# Fitting a nanobody to a NifX family protein

A surface that mixes charged and oily groups poses a chemical problem: a binder must cover the hydrophobic side chains while finding partners for the polar groups it takes out of water. The target here, a predicted Fe-Mo cluster-binding protein of the NifX family from Campylobacterota, presents such a surface. Acidic and aliphatic residues mingle along its strands, flanked by a loop and a helix.

Target sequence, possibly one domain of the protein: MRVVYPTDENMGYLSRRGAHFGKAKFYTIIILEDGKIVDVDVIENPGHSSGACANAVSNIMALNPDALVVSGIGGSPAAKFAEAGLDVYYDPESPTVEKSIEKLLKNELKNISGQGTCSAH

Starting nanobody, 116 residues: QVQLVESGGGLVQPGGRLRLSCAASGFTGEIAIMQWYRQSPGTERELVAAISLRSGRIDYGDSVKGRFTISRDNAKTTVYLEMNSLKPEDTATYYCSALSGYEAYWGRGTQVTVSS

The two are predicted to dock like this:
Amino acid sequence: MRVVYPTDENMGYLSRRGAHFGKAKFYTIIILEDGKIVDVDVIENPGHSSGACANAVSNIMALNPDALVVSGIGGSPAAKFAEAGLDVYYDPESPTVEKSIEKLLKNELKNISGQGTCSAH
Amino acid sequence: QVQLVESGGGLVQPGGRLRLSCAASGFTGEIAIMQWYRQSPGTERELVAAISLRSGRIDYGDSVKGRFTISRDNAKTTVYLEMNSLKPEDTATYYCSALSGYEAYWGRGTQVTVSS
């Protein structure tokens, strides 16, 4: 299971999460097997400098994700991920991938597939 | 009992070299990644180097790339950090970390001081 986190730095598992899924500097990919982390990969976001929400959906889908965890997402990109069959989870509170993945594994994050967030900016 | 024990820190002049070791013991599960972080007083921790024990993929922090090398023994229980061309800004406490399950484990750290 491949879980994608938009992140603002490369600190591996400890990376600080980005506020906007399309503008983050990196994607941090957590690879899970049987509820255990078996690898962590950090990839630069090709769309970071272009301001490219327009390309963000395709850039993330190219990572072959099973899930995406966001701090916020607009309705249009959320609908596009839902059409692609991607699970999108909402975590507005966790500062790092480490804190967020704990919540995800405990089923404490809301699946918002197809919906924008209440803070929709 | 899980333990990560760093060694090899010390005082060195600019341009010098050191080799850090981290010995892991007491893990009941597989270790996915072993990592080196560093922290100076008043700063946040910084990633220095990471090695995936599954794939062998290596990552370095931008400030140390080309100067530091991470490696492991064949048993994957000890990792090393070769530090070359040391600079005063490399002065920090260096922490070993191991990711097992979904938890990060930490050593106590070893001090590296680069001073003329």

Numbering is sequential along each chain and follows no antibody scheme. All structures and binding effects are computed predictions, with no experimental measurement behind them.

The binder's first two variable loops, CDR1 and CDR2, lie against target residues 33 to 41. CDR3 reaches target Y13, I37 and the helix, while the framework covers target N10, M11 and L14. Each trial edits the running best and is compared with it.

## Trial 1: R to Q at position 57

Changing R to Q at position 57, in CDR2, is expected to hurt severely. The arginine forms salt bridges with target D39 and D41 and a hydrogen bond to the backbone of V40. With glutamine, no reliable binding arrangement emerges. An amide can donate hydrogen bonds but cannot offset acidic neighbours, so the missing charge is the likely cause. The starting design remains the running best.

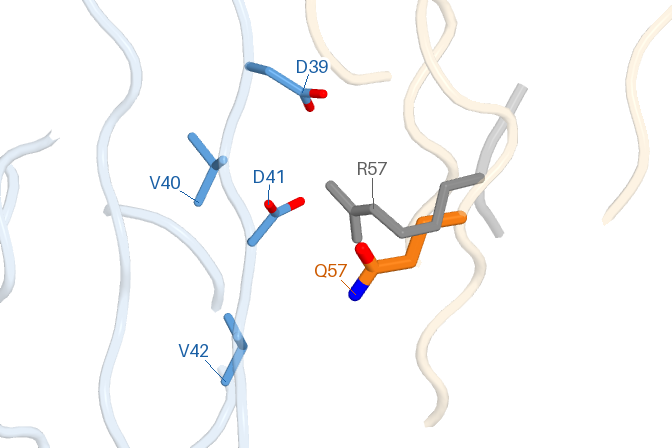
R to Q at position 57 near target D39, V40 and D41, with the old side chain gray, the new one orange and target residues blue. The close-ups each come from a single predicted structure, whose polar contacts are dashed; the text counts only contacts that most of the models share.

## Trial 2: R to S at position 54

The edit R to S at position 54, also in CDR2, is expected to hurt greatly. Arginine pairs with target E33 and rests against V38, whereas the variant cannot be placed with confidence. Serine presumably lacks both the charge and the reach for these roles, and R54 stays.

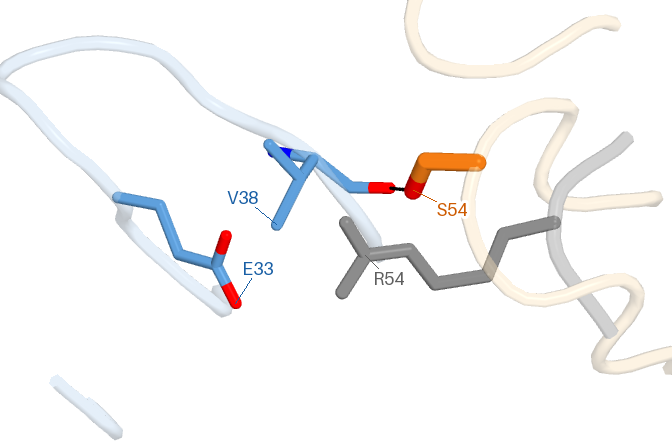
R to S at position 54, shown with target E33 and V38.

## Trial 3: E to R at position 103

In CDR3, E to R at position 103 is expected to make little difference. Either side chain only grazes target Y13, which may be why reversing the charge matters so little. Binder Y102 loses its contact with target I37, and the edit is not kept.

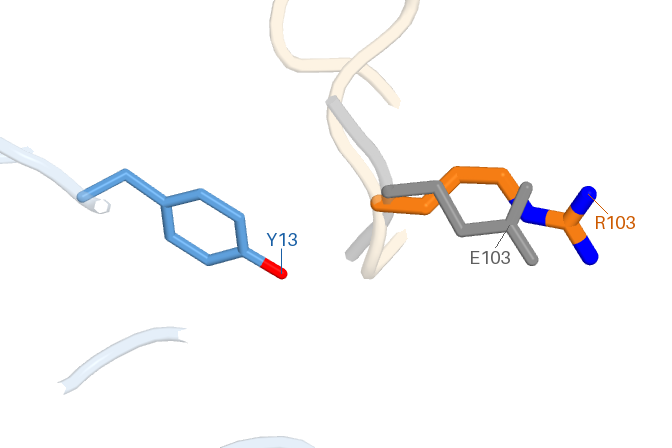
E to R at position 103 beside target Y13.

## Trial 4: Y to I at position 102

Changing Y to I at position 102, in CDR3, is expected to help. Tyrosine lies against target I37, E102 and L105, and its backbone hydrogen-bonds to target Y13. Isoleucine retains that bond and the I37 contact but gives up the helix contacts. The contacts alone do not explain the gain, though a compact aliphatic group may fit more easily than a ring. The variant becomes the running best.

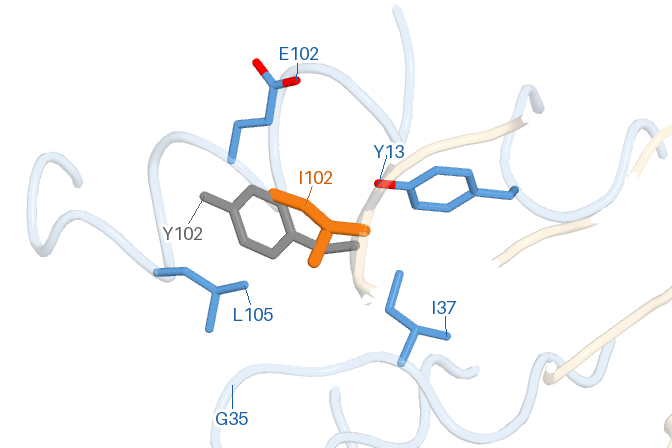
Y to I at position 102 among target Y13, I37, E102 and L105.

## Trial 5: D to V at position 59

A large setback is expected from D to V at position 59, in CDR2. Aspartate hydrogen-bonds to target N10, which valine hardly reaches. A hydrocarbon side chain cannot accept a bond from the asparagine amide, probably leaving it without a partner. D59 is retained.

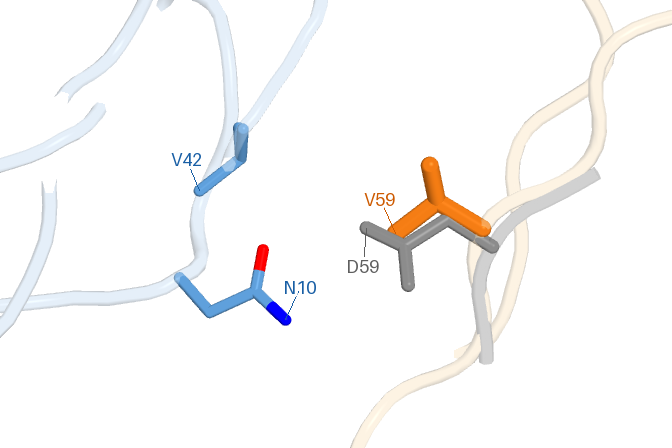
D to V at position 59, with target N10 and V42.

## Trial 6: L to Q at position 99

The CDR3 edit L to Q at position 99 is expected to hurt badly. Leucine nestles against target Y13 and I37, but the glutamine variant yields no dependable complex. Burying an amide among these largely nonpolar groups is probably costly, and the edit is dropped.

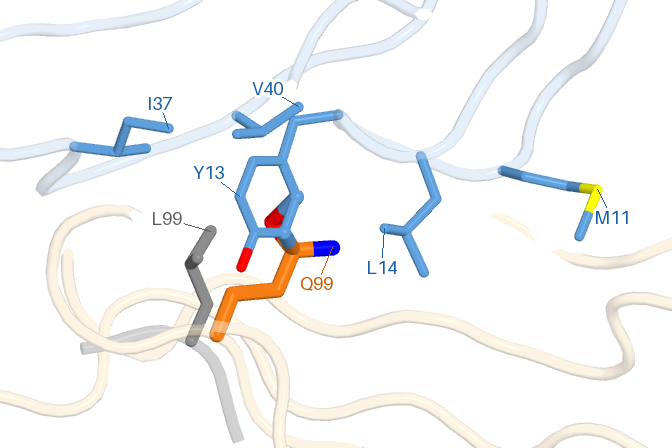
L to Q at position 99 near target Y13, L14 and I37.

## Trial 7: L to T at position 99 and I to L at position 102

Together, L to T at position 99 and I to L at position 102 are expected to hurt heavily. The shorter threonine still meets target I37 but loses Y13. Binder L102 preserves the isoleucine's contacts and adds target L105.

Elsewhere, binder A104 gains contact with target L14, but binder L47 leaves target M11 and binder D59 loses its bond to target N10. Binder D62 also approaches the like-charged target E44. These changes suggest a shifted interface, although neither edit can be blamed alone. Both are discarded.

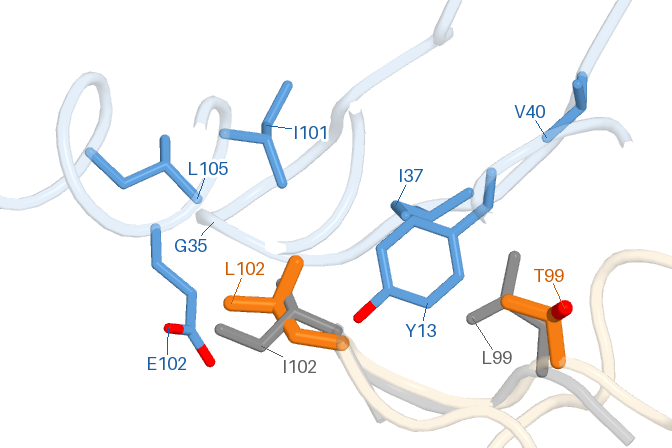
L to T at position 99 and I to L at position 102, with target Y13, I37 and L105.

## Trial 8: G to A at position 101

Changing G to A at position 101, in CDR3, is expected to hurt. Both residues make a backbone-to-backbone hydrogen bond with target I37, so the contacts do not account for the loss. A methyl group may crowd this close approach or disfavor a backbone shape that glycine allows. G101 stays.

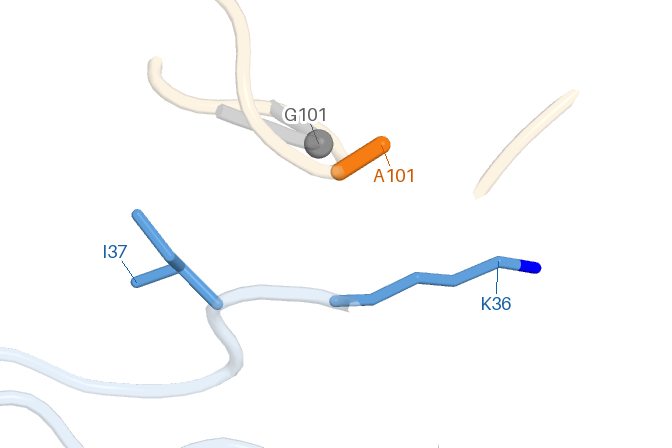
G to A at position 101 beside target K36 and I37.

## Trial 9: I to S at position 33 and S to G at position 52

The pair I to S at position 33, in CDR1, and S to G at position 52, in CDR2, is expected to help. Binder I33 lies against target V40, whereas serine makes no lasting contact. Binder S52 hydrogen-bonds to target D39, which glycine only brushes.

Meanwhile, binder A32 gains contact with target I37, and binder I102 with target E102. Smaller side chains may let the loops settle more comfortably, but the benefit cannot be assigned to either edit. Both enter the running best.

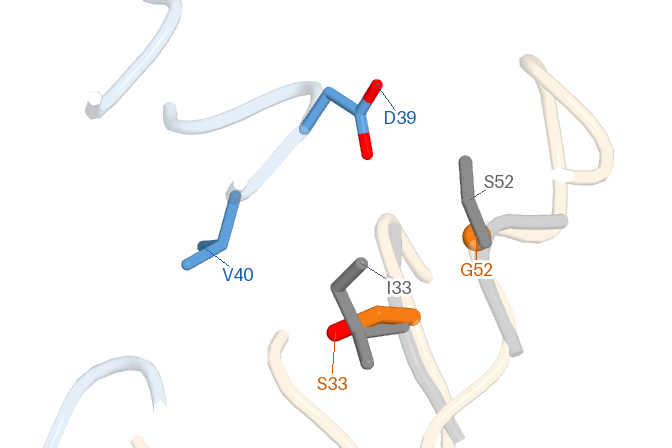
I to S at position 33 and S to G at position 52, with target D39 and V40.

## Trial 10: G to F at position 52

The edit G to F at position 52 is expected to hurt. Where glycine leaves space, phenylalanine presses against target D39 and V40, and binder I102 now reaches target L105. However, binder S55 loses a hydrogen bond to D39, and binder A32 parts from target I37. The ring seems to disturb its neighbours while covering a carboxylate that it cannot hydrogen-bond to. G52 is retained.

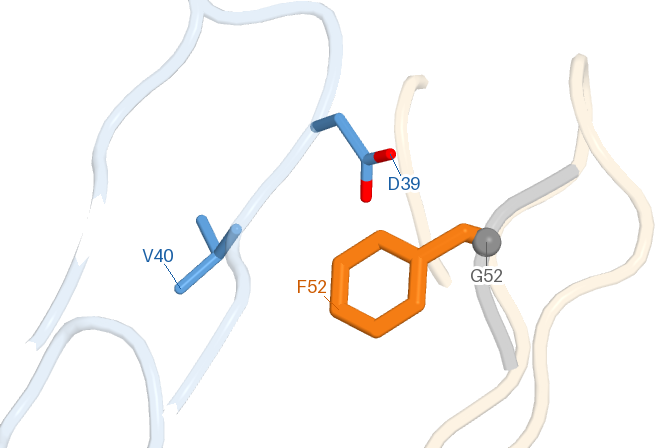
G to F at position 52 next to target D39 and V40.

## Trial 11: I to Y at position 102

Changing I to Y at position 102 restores the starting residue and is expected to hurt sharply. Isoleucine contacts target I37 and E102, with its backbone bonded to Y13, while the tyrosine variant has no convincing placement. The starting design accommodates tyrosine, so the edits at positions 33 and 52 may have made its bulk harder to fit. I102 stays.

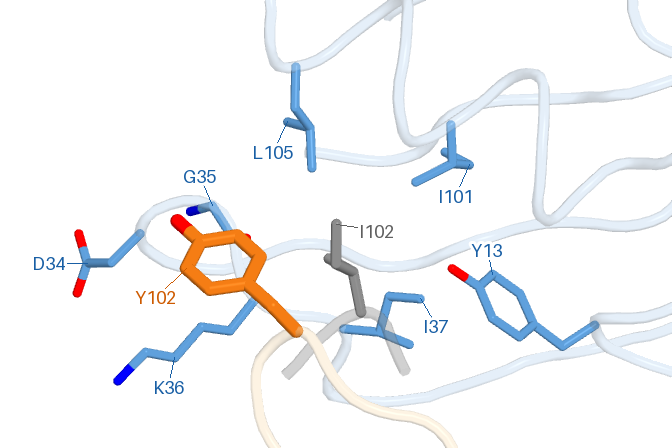
I to Y at position 102, overlaid on the earlier design's pose, with target Y13, I37 and L105.

## Trial 12: G to Y at position 101 and A to K at position 104

Combining G to Y at position 101 with A to K at position 104, both in CDR3, is expected to hurt severely. Glycine makes the backbone bond to target I37, and alanine by now only skims target Y13 and E98. No trustworthy complex is found for the variant. Crowding at position 101 would agree with trial 8, but lysine's share is unknown. Neither edit is kept.

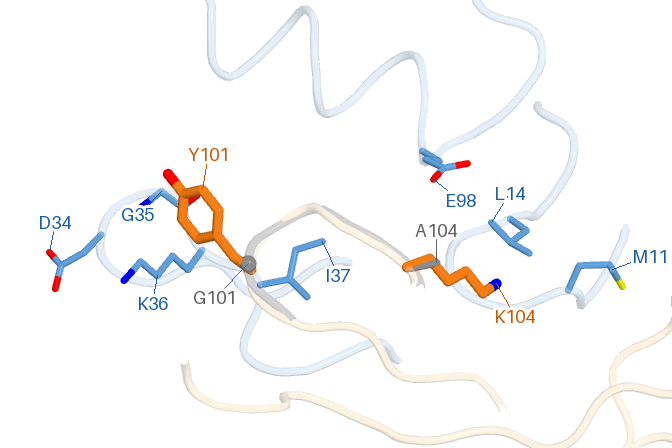
G to Y at position 101 and A to K at position 104, overlaid on the earlier design's pose, with target L14, K36, I37 and E98.

## Trial 13: G to L at position 101

On its own, G to L at position 101 is expected to hurt greatly. Glycine's backbone pairing with target I37 gives way to an uncertain placement of the binder. Although leucine is hydrophobic like I37, it probably has no room where the chains meet so closely. The running best is unchanged.

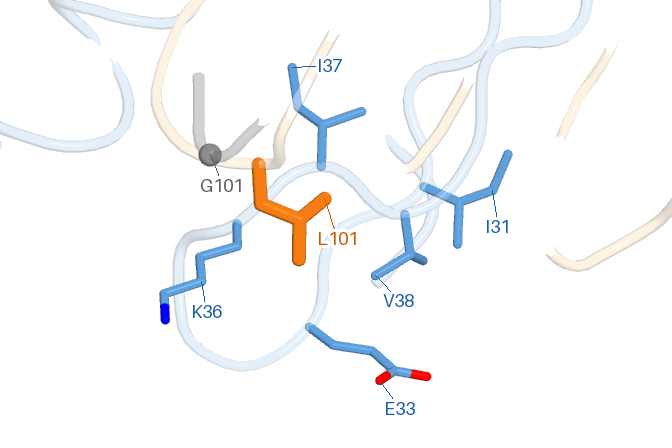
G to L at position 101, overlaid on the earlier design's pose, near target K36, I37 and V38.

## Trial 14: G to V at position 101

With G to V at position 101, the change is expected to hurt badly. The variant has no reliable bound arrangement in which to judge the bond to target I37. Valine is smaller than leucine but branches next to the backbone, plausibly just where space is short. Glycine is kept.

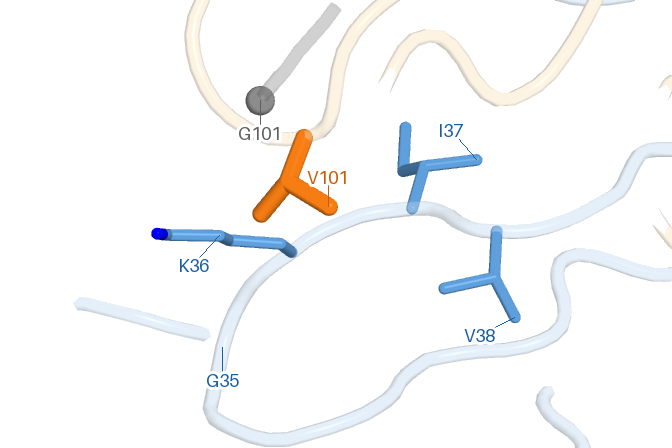
G to V at position 101, overlaid on the earlier design's pose, near target G35, K36 and I37.

## Trial 15: R to P at position 54 and L to I at position 99

Applying R to P at position 54 with L to I at position 99 is expected to hurt heavily. In the running best, R54 engages target E33 and V38, and L99 meets target Y13 and I37. The variant cannot be positioned with confidence. Proline removes the charge, as serine does in trial 2, and that could suffice. Isoleucine's own effect remains unresolved, and both edits are dropped.

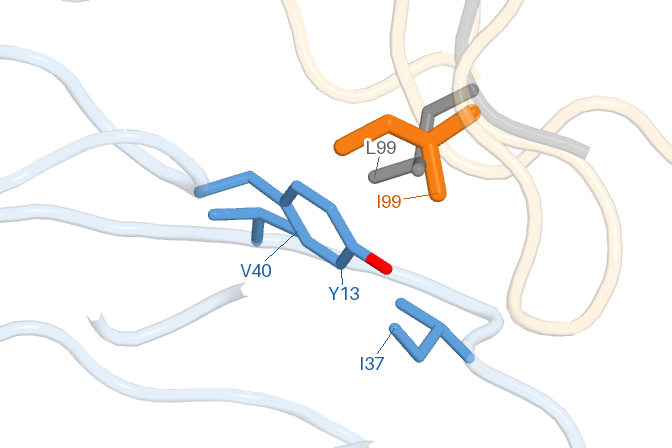
L to I at position 99, with target Y13, I37 and V40.

## Trial 16: A to M at position 104

Changing A to M at position 104 is expected to help. Alanine only skims target Y13 and E98, whereas methionine settles against Y13 and L14. Binder I102 also gains contact with target L105. The long, flexible, nonpolar side chain probably covers hydrophobic surface beyond alanine's reach. This variant becomes the running best.

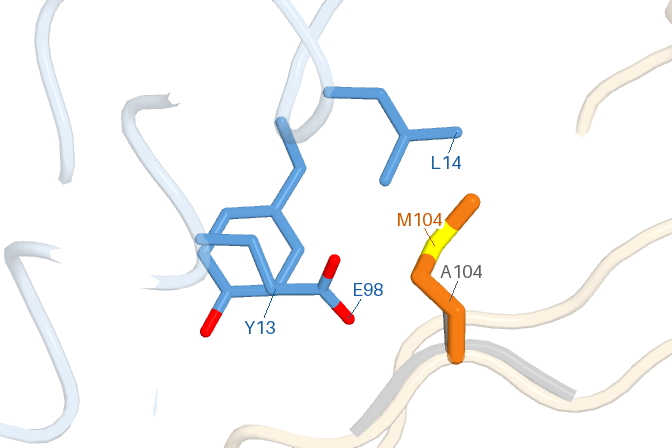
A to M at position 104 among target Y13, L14 and E98.

## Trial 17: R to K at position 57

The edit R to K at position 57 is expected to be roughly neutral. Arginine forms salt bridges with target D39 and D41, while lysine keeps the bridge and packing with D41 alone. Set beside glutamine in trial 1, this suggests that positive charge matters more than arginine's particular shape. R57 is retained.

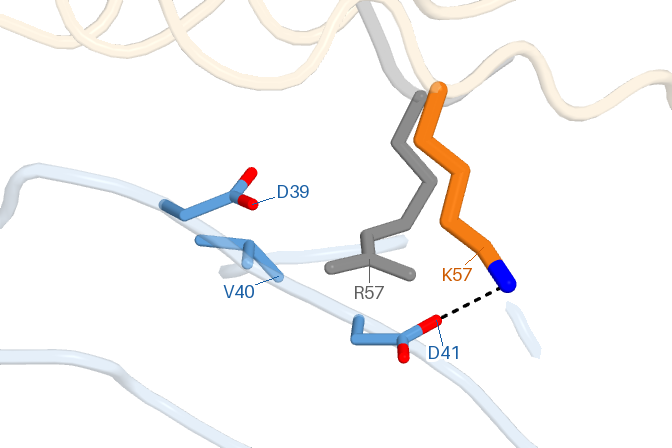
R to K at position 57 near target D39, V40 and D41.

## The resulting design

The best design overall comes from trial 16. It carries I to S at position 33, S to G at position 52, Y to I at position 102 and A to M at position 104. Its interface is modelled with confidence, and it is predicted to bind far better than the start.

Final sequence: QVQLVESGGGLVQPGGRLRLSCAASGFTGEIASMQWYRQSPGTERELVAAIGLRSGRIDYGDSVKGRFTISRDNAKTTVYLEMNSLKPEDTATYYCSALSGIEMYWGRGTQVTVSS

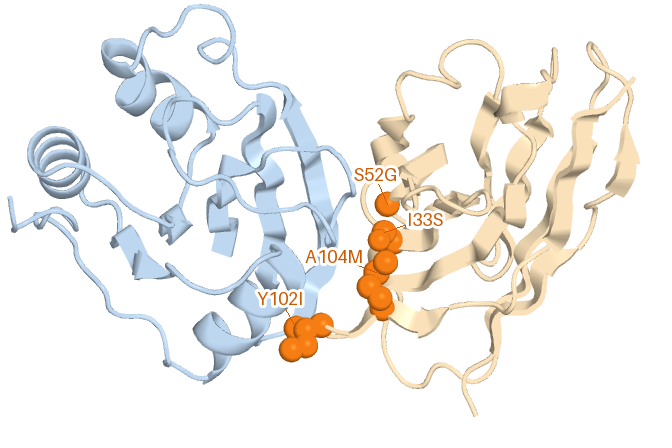
The whole final complex, with the target pale blue, the binder pale orange and side chains that differ from the start as orange spheres.

## What this target wants from a binder

Along the acidic strands, the predictions favor long, positive side chains: arginine at binder position 54 for target E33, and arginine or lysine at 57 for the D39 and D41 patch. Binder D59 supplies a polar partner for target N10. Small residues at binder positions 33 and 52 are favored as a pair, with binder S55 bonding to target D39.

In CDR3, the predictions favor leucine at 99, isoleucine at 102 and methionine at 104, which together cover target Y13, L14, I37 and L105. Glycine is preferred at binder position 101, where the backbone pairs with target I37. Framework residues Y37, R45, L47 and W106 cover target M11 and L14, and binder E44 pairs with target R16, though no trial edits these positions.

The changes predicted to weaken binding are loss of charge at binder position 54 or 57, a nonpolar residue at 59, a polar one at 99, a bulky ring at 52 or 102, and any of the side chains tried in place of glycine at 101.